# Reading the interface between a minibinder and a NifU domain

The target is the N-terminal domain of a bacterial NifU protein, from the NIF system for iron-sulfur cluster assembly.

Target sequence: MDLYTETILDHYQNPHHVGELVDHSVRVVEHNPVCGDKIQLDLIIKNGAVSDLAFVGDGCAISQAAMSLLTDEVKGKKISVLKKMVPAKIYDLLHVPISPGRVKCALLGYVALENALKSVKKK

Starting design: GPHPSEKERKRIYHLLELAEFFLEMKLDEEKDPEKRKEIEEKLKIVRKMMQLIKNGEYKELLEFIRKNFGGYGFDFDKLTSKIMSKIVKILNN

Backbone model:
């Protein structure tokens, strides 16, 4: 239990894959109007897989930590596999229960990913 | 007195959000009524700090942390204490 909360704090303080990708294949921006959270997500798609990704977050600590964990999970994976991802995967990555009032913050990165992947389907 | 930048203010608020989140988790897990009351009081303390940073009351926030974490009253867990130490560091910078 304390291991997972330390991991969340670490991913907030030292997020993975932060920034912008100049040569992105896809860029999406997602907002949570309730708390004002915002995430920009860049993907580079090669050979049907997410070869690289980066995000810029301006929002709550949970959304940024969840996004950081999600980027580790997504990198290198096939789009076909990622399109089958369900929202519950975010809760698995966090390893802690998410109260109803925090669900939108926790899922912001998942929604950004889902929207980014939808934009790739029609090649 | 402490004068954090806008970026530092956001970081302090985010650290307090994590402390609040972790205490809410502990409350959801805790079944002992007396321990639940202790966690609820700790939540009130963290939420007061969140209000102080929102209102720009940085000197008051630092004094409040010293009062509540400086050897008095509540025995906060290691993770929450670690968060408060990080906040004090930002405020004293």
């Amino acid at each position: 239990m304390d291991l997972y909360t330390e991991t969340i704090l670490d991913h907030y303080q030292n997020p993975h894959h932060v920034g912008e990708l100049v040569d992105h294949s896809v860029r999406v921006v997602e907002h949570n109007p309730v708390c004002g959270d915002k995430i920009q997500l860049d993907l580079i798609i090669k050979n049907g897989a997410v070869s690289d990704l980066a995000f810029v977050g301006d929002g709550c600590a949970i959304s940024q930590a969840a996004m950081s964990l999600l980027t580790d999970e997504v990198k290198g994976k096939k789009i076909s596999v990622l399109k089958k991802m369900v929202p519950a995967k975010i809760y698995d990555l966090l390893h802690v229960p998410i109260s109803p009032g925090r669900v939108k913050c926790a899922l912001l990165g998942y929604v950004a990913l889902e929207n980014a992947l939808k934009s790739v389907k029609k090649k | 007195g402490p004068h954090p930048s806008e970026k530092e203010r956001k970081r302090i608020y985010h650290l307090l959000e994590l402390a609040e989140f972790f205490l809410e988790m502990k409350l959801d897990e805790e079944k002992d009524p007396e321990k639940r009351k202790e966690i609820e009081e700790k939540l009130k303390i963290v939420r007061k700090m969140m209000q102080l940073i929102k209102n720009g009351e940085y000197k008051e926030l630092l004094e409040f942390i010293r009062k509540n974490f400086g050897g008095y009253g509540f025995d906060f867990d290691k993770l929450t204490s670690k968060i408060m130490s990080k906040i004090v560091k930002i405020l004293n910078n």

All structures and binding effects here are computed, not measured in a laboratory.

The 93-residue binder meets the target with two helices. On helix 1, Lys10 pairs with target Asp58, while His14, Leu15 and Leu18 gather around target Tyr12. Farther along, Phe21 lies against target Ile62, Val96 and Ile98, Phe22 rests on target Thr5 and Ile8, and Glu20 and Glu24 pair with target Arg102. Helix 4 sets Leu79, Lys82, Ile83 and Lys86 along the target helix carrying Thr5, Glu6, Leu9 and Gln13.

Each variant makes one change to the binder and is compared with the reference, the best design up to that point.

## 1. Glu57Lys

The verdict on Glu57Lys is essentially unchanged predicted binding. This binder loop position makes no lasting contact with the target as either glutamate or lysine, which probably explains why reversing its charge matters so little. The starting design remains the reference.

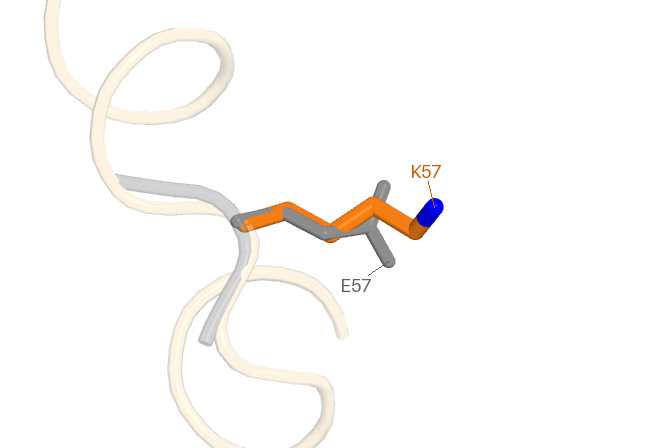
Glu57Lys has no target residue near enough to draw; close-ups show the old side chain in gray, the new one in orange and target residues in blue. Throughout, dashed lines are the polar contacts of just the one model drawn; some don't hold up in repeat predictions, and the text doesn't count them.

## 2. Glu24Lys

With Glu24Lys, modelled binding drops. Glu24, on helix 1, forms a salt bridge with target Arg102, whereas lysine finds no stable partner. The likely cost is losing that attraction and bringing a positive charge to an already positive spot. Glu24 stays.

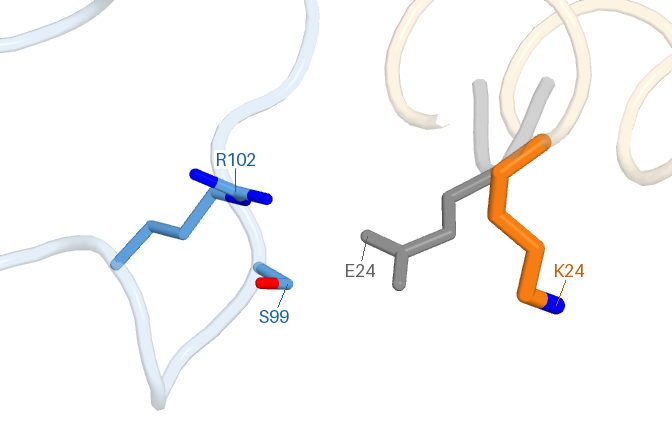
Glu24Lys with target Ser99 and Arg102.

## 3. Ser5Leu

For Ser5Leu, the computed call is much worse. Neither side chain at this binder loop position engages the target, but contacts shift elsewhere. Binder Leu79 leaves target Thr5 and Glu6 for Leu9, Lys82 loses its salt bridge to target Glu6, and Phe22 reaches target Met1. The penalty may come from this reseating of helix 4, though the contacts do not show how leucine causes it. Ser5 is retained.

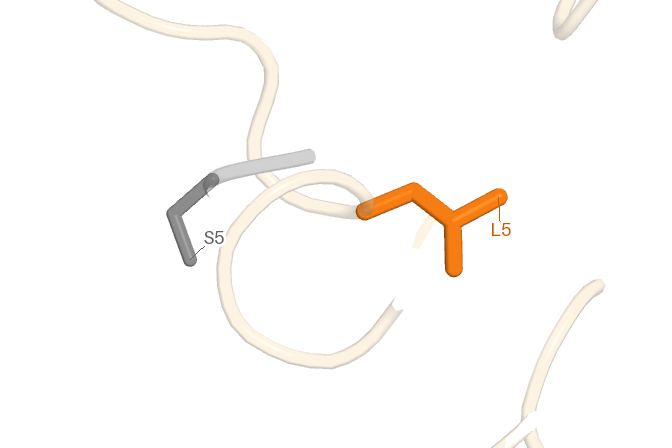
Ser5Leu, with the old binder laid onto the new pose and no target residue in drawing range.

## 4. Lys26Arg

Next comes Lys26Arg, and predicted binding holds. Lys26, on helix 1, has no consistent partner, while arginine reaches target Asp2 and forms a salt bridge. Water competes well for exposed charges, which may be why the new pair brings no clear benefit. The reference is unchanged.

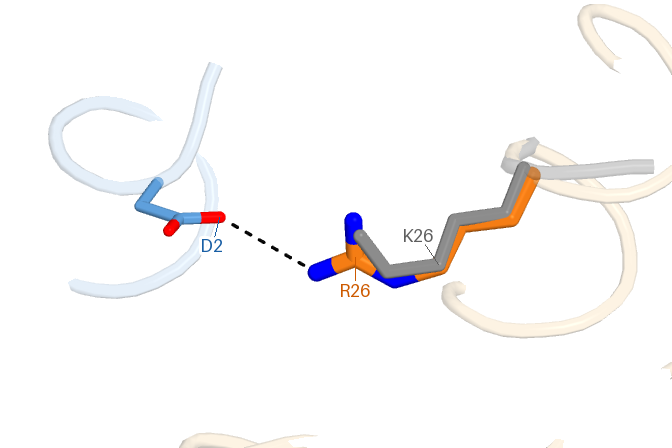
Lys26Arg with target Asp2.

## 5. His14Leu

The verdict on His14Leu is sharply reduced predicted binding. From helix 1, His14 lies against target Tyr12, Cys60 and Ala61, and hydrogen-bonds to Tyr12 and the backbone of Gly59. Leucine still touches Tyr12 and Cys60 but has no polar side-chain atoms to make those bonds. This site appears to need hydrogen bonding as well as bulk, and His14 stays.

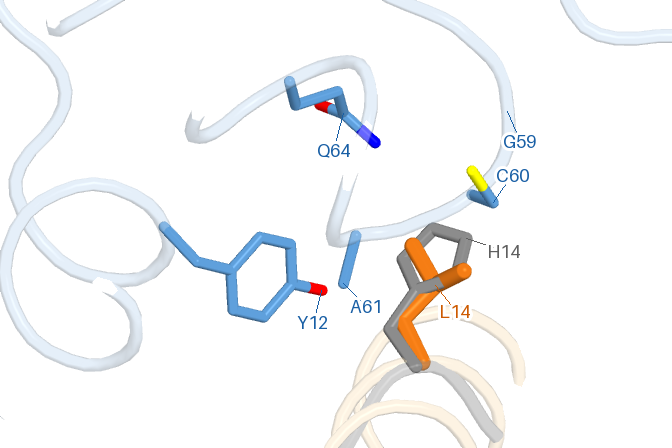
His14Leu with target Tyr12, Gly59, Cys60, Ala61 and Gln64.

## 6. Glu17Phe

With Glu17Phe, modelled binding falls steeply. Glu17, a helical turn beyond His14, hydrogen-bonds to the backbone of target Ala61. Phenylalanine gives this up and leans on target Cys60 and Arg102.

Its binder neighbors shift too: His14 loses its hydrogen bond to target Tyr12 and its contact with Ala61, and Leu18 leaves Tyr12. New contacts from binder Leu79 and Lys82 to target Leu9 apparently cannot compensate. The change is discarded.

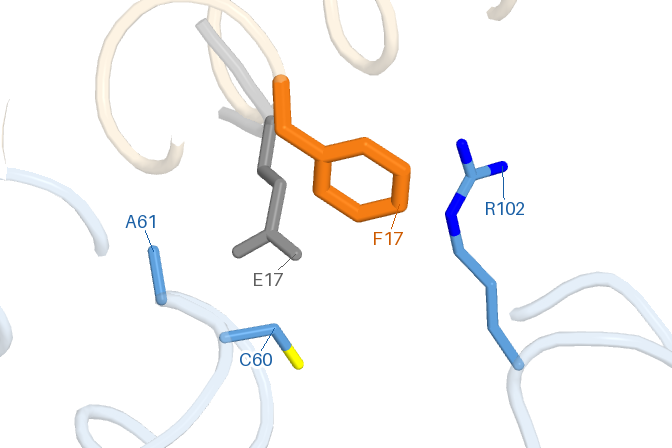
Glu17Phe with target Cys60, Ala61 and Arg102.

## 7. Leu79Glu

For Leu79Glu, the prediction is far worse. Leu79, on helix 4, rests against target Thr5 and Glu6. Glutamate loses both contacts and sits against target Asp2, putting two negative charges together. Repulsion and the loss of a nonpolar surface probably both contribute. Leu79 stays.

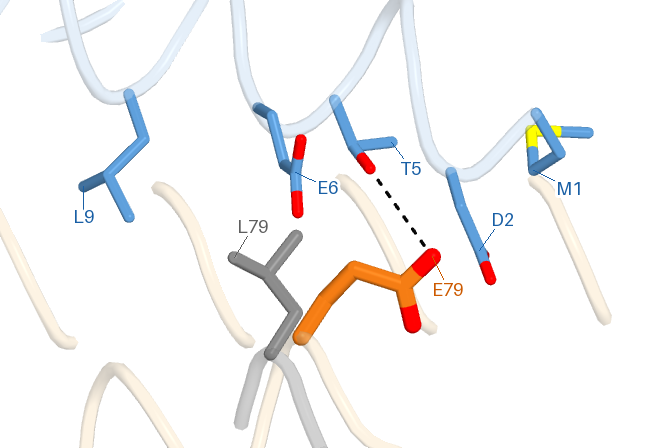
Leu79Glu with target Met1, Asp2, Thr5, Glu6 and Leu9.

## 8. Leu79Lys

Leu79Lys puts the opposite charge at the same position, and predicted binding worsens. Lysine keeps contact with target Thr5, hydrogen-bonds to it and forms a salt bridge with Glu6, although binder Lys86 loses its hydrogen bond to target Gln13.

The penalty is smaller than for glutamate, as suits an acidic patch, but leucine beats both. A nonpolar fit seems to be worth more here than complementary charge, and the reference stands.

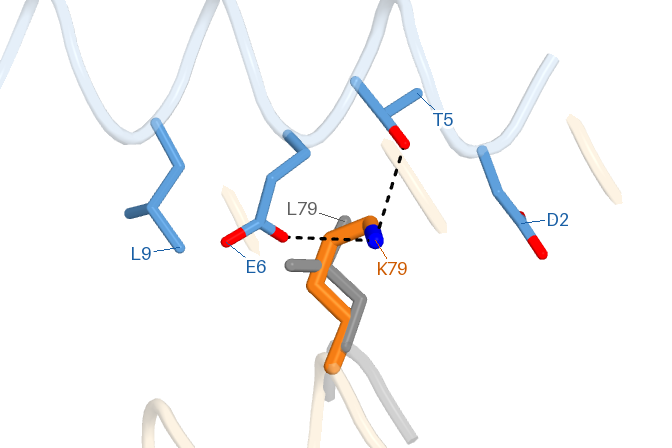
Leu79Lys with target Asp2, Thr5, Glu6 and Leu9.

## 9. Glu17Lys

The verdict on Glu17Lys is reduced predicted binding. Lysine loses the hydrogen bond to the backbone of target Ala61 and finds no replacement. As with phenylalanine, binder His14 loses its bond to target Tyr12 and its contact with Ala61, and Leu18 leaves Tyr12.

Such different side chains causing the same disturbance suggests that glutamate, which can accept a backbone hydrogen bond, helps seat this part of helix 1. Glu17 is retained.

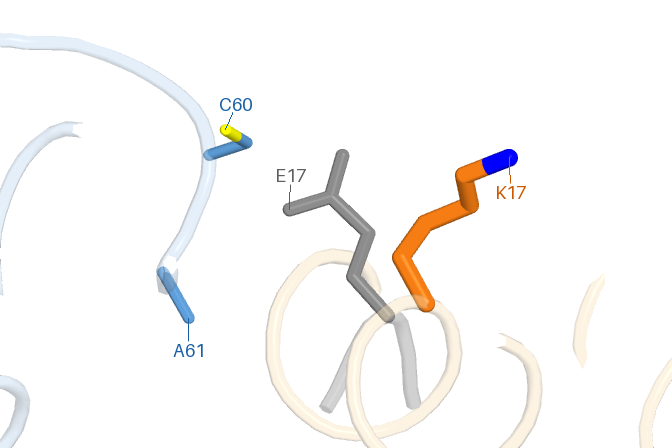
Glu17Lys with target Cys60 and Ala61.

## 10. Glu29Asp

With Glu29Asp, modelled binding holds steady. Glu29, on helix 1, only grazes target Met1, and the shorter aspartate falls out of contact. The charge is preserved and the lost touch probably contributes little. The reference keeps Glu29.

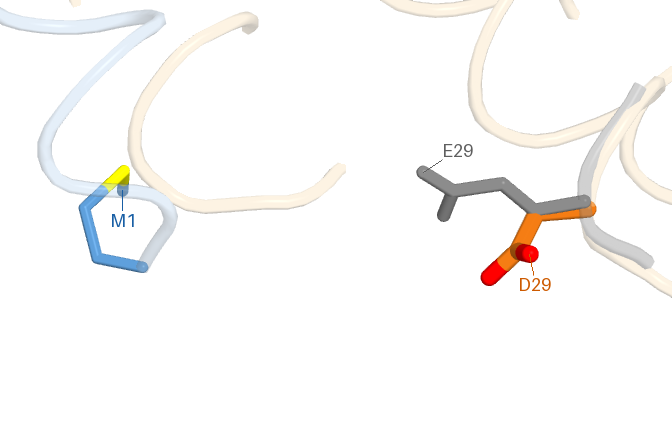
Glu29Asp with target Met1.

## 11. Met25Ser

For Met25Ser, the computed call is better. Met25, on helix 1, lies against target Thr5 and Val96. Serine trades these for target Met1 and Pro97, and hydrogen-bonds to the Pro97 backbone.

Nearby binder residues gain partners as well: Glu24 hydrogen-bonds to target Ser99, Lys26 meets target Met1, and Glu29 meets target Pro97. The smaller side chain plausibly lets the helix settle closer to the target loop while adding a polar anchor. This variant becomes the reference.

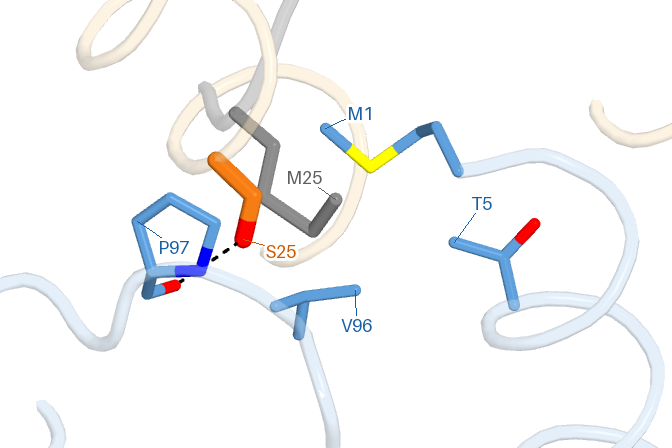
Met25Ser with target Met1, Thr5, Val96 and Pro97.

## 12. Leu91Val

Leu91Val is next, and predicted binding worsens. Neither residue at this helix 4 position contacts the target, yet binder Lys82 loses its salt bridge to target Glu6. Valine is smaller and less suited to helices, so it may unsettle helix 4, but that link is uncertain. Leu91 stays.

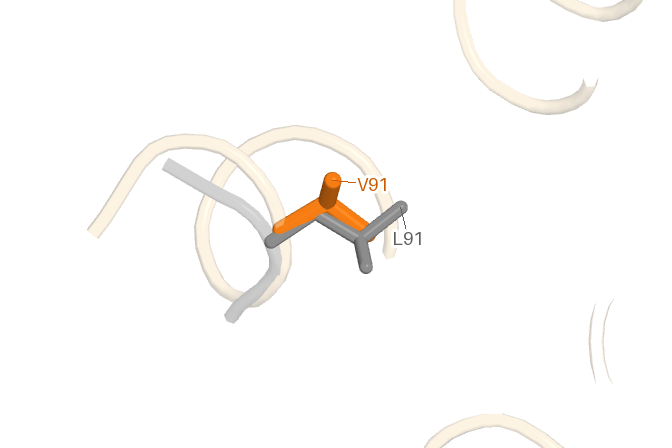
Leu91Val, with no target residue near enough to draw.

## 13. Met49Gln

The verdict on Met49Gln is greatly reduced predicted binding. This helix 2 position is off the interface before and after. Elsewhere, binder His14 loses target Cys60 and Lys26 loses target Met1, while Lys86 gains target Leu9 and Asp77 moves clear of target Asp2.

These mixed shifts do not explain so large a drop. Possibly the polar glutamine disturbs the binder's own hydrophobic packing. The change is discarded.

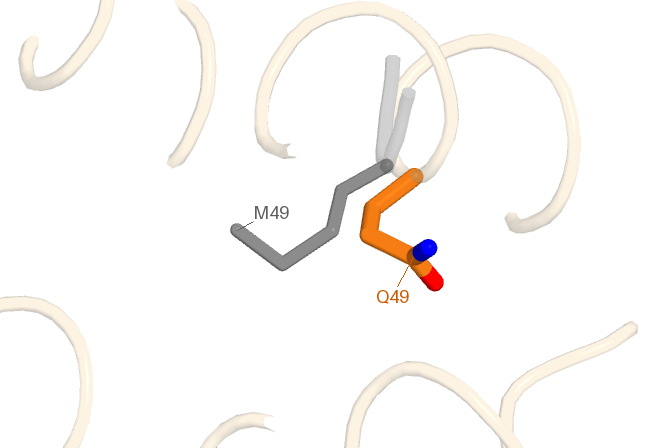
Met49Gln, with no target residue in drawing range.

## 14. Glu24Leu

With Glu24Leu, modelled binding drops. In this reference, Glu24 both hydrogen-bonds to target Ser99 and pairs with Arg102. Leucine merely rests against Arg102, and binder His14 loses contact with target Cys60. Since lysine also does worse here, the negative charge itself appears valuable. Glu24 is kept.

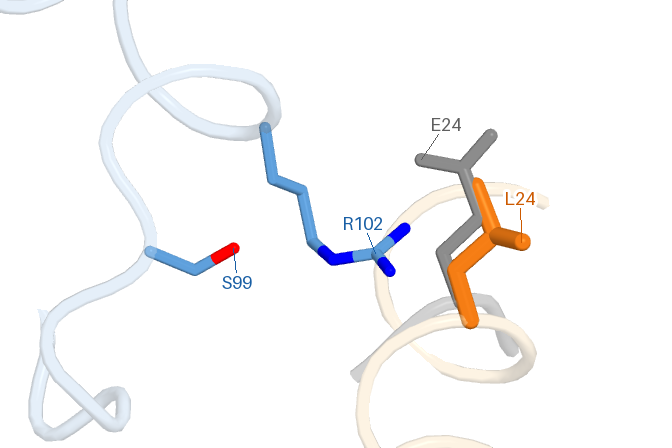
Glu24Leu with target Ser99 and Arg102.

## 15. Lys26Arg

For Lys26Arg, now alongside Ser25, the computed call is no real difference. Arginine exchanges lysine's contact with target Met1 for a salt bridge to Asp2. That bridge gives no clear advantage in either background, so the reference keeps Lys26.

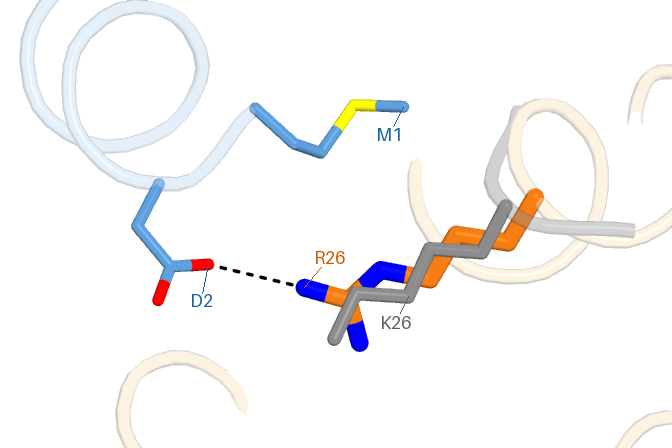
Lys26Arg with target Met1 and Asp2.

## 16. Asp28Met

Then comes Asp28Met, and predicted binding improves. Asp28, a turn beyond Ser25 on helix 1, touches only target Pro97. Methionine keeps that contact and extends across target Ile98 and Ser99. A long, flexible, nonpolar side chain probably covers this loop better than a short, charged one that is costly to pull from water. This variant becomes the reference.

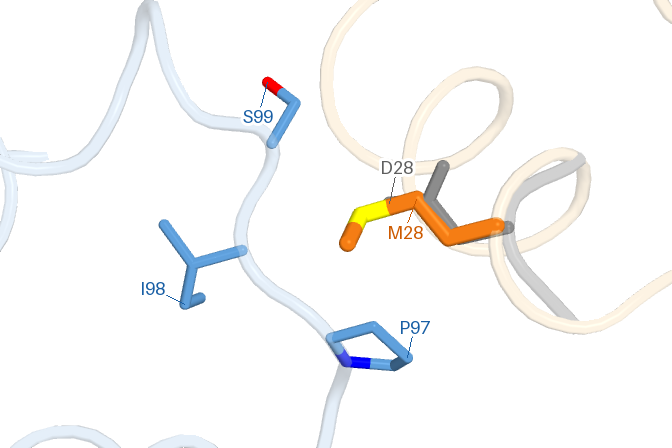
Asp28Met with target Pro97, Ile98 and Ser99.

## 17. Glu29Lys

The verdict on Glu29Lys is essentially unchanged predicted binding. Both side chains rest against target Pro97, presumably through their hydrocarbon stems, and neither forms a salt bridge with the target. Charge seems unimportant here, and the reference stays as it is.

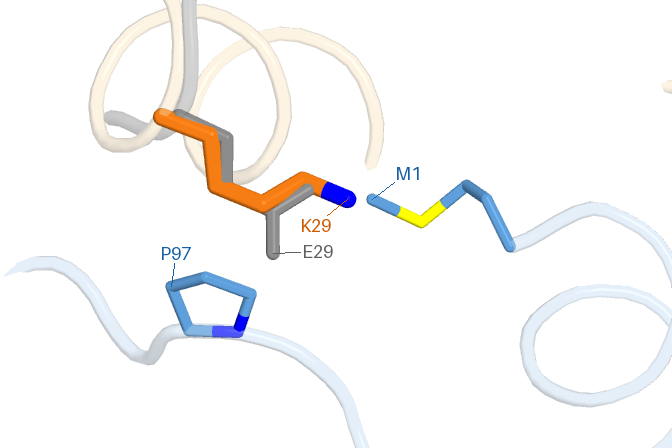
Glu29Lys with target Met1 and Pro97.

## The resulting design

The best design overall carries Met25Ser/Asp28Met. It is predicted to bind better than the starting design, and its interface is modelled with confidence.

Final sequence: GPHPSEKERKRIYHLLELAEFFLESKLMEEKDPEKRKEIEEKLKIVRKMMQLIKNGEYKELLEFIRKNFGGYGFDFDKLTSKIMSKIVKILNN

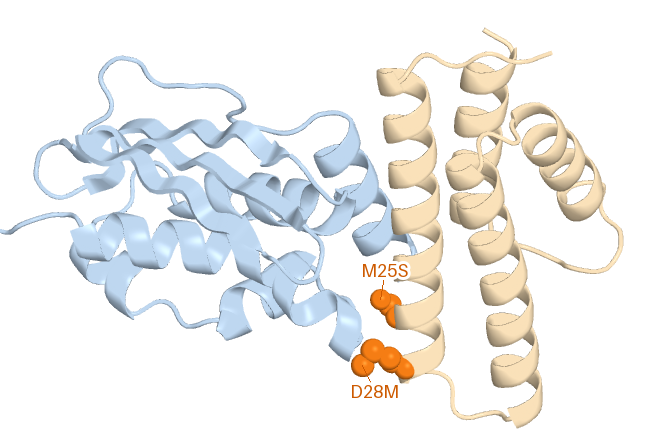
The final complex, with the target in pale blue, the binder in pale orange and the changed side chains of Met25Ser/Asp28Met as orange spheres.

## What this target wants from a binder

The predictions favor precise hydrogen bonding around target Tyr12 and residues 59 to 61, supplied by histidine at binder position 14 and glutamate at 17. They favor an acid at 24, facing target Arg102 and Ser99. Beside the target's Pro97 loop, they prefer a small hydrogen-bonding side chain at 25 and a long nonpolar one at 28. On helix 4, leucine at 79 is preferred to either charge.

Binder Leu15, Leu18, Phe21, Phe22 and Ile83 provide nonpolar contact, with polar links from Lys10, Glu20 and Lys86, though no variant tests these positions. Binder positions 26, 29 and 57 tolerate the charged alternatives tried.

The predictions argue against swapping the polar anchors at 14, 17 and 24 for hydrophobic residues, putting lysine at 17 or 24, or adding an acid at 79 near target Asp2. They also favor keeping binder Ser5, Met49 and Leu91, since changes there weaken modelled binding without touching the target.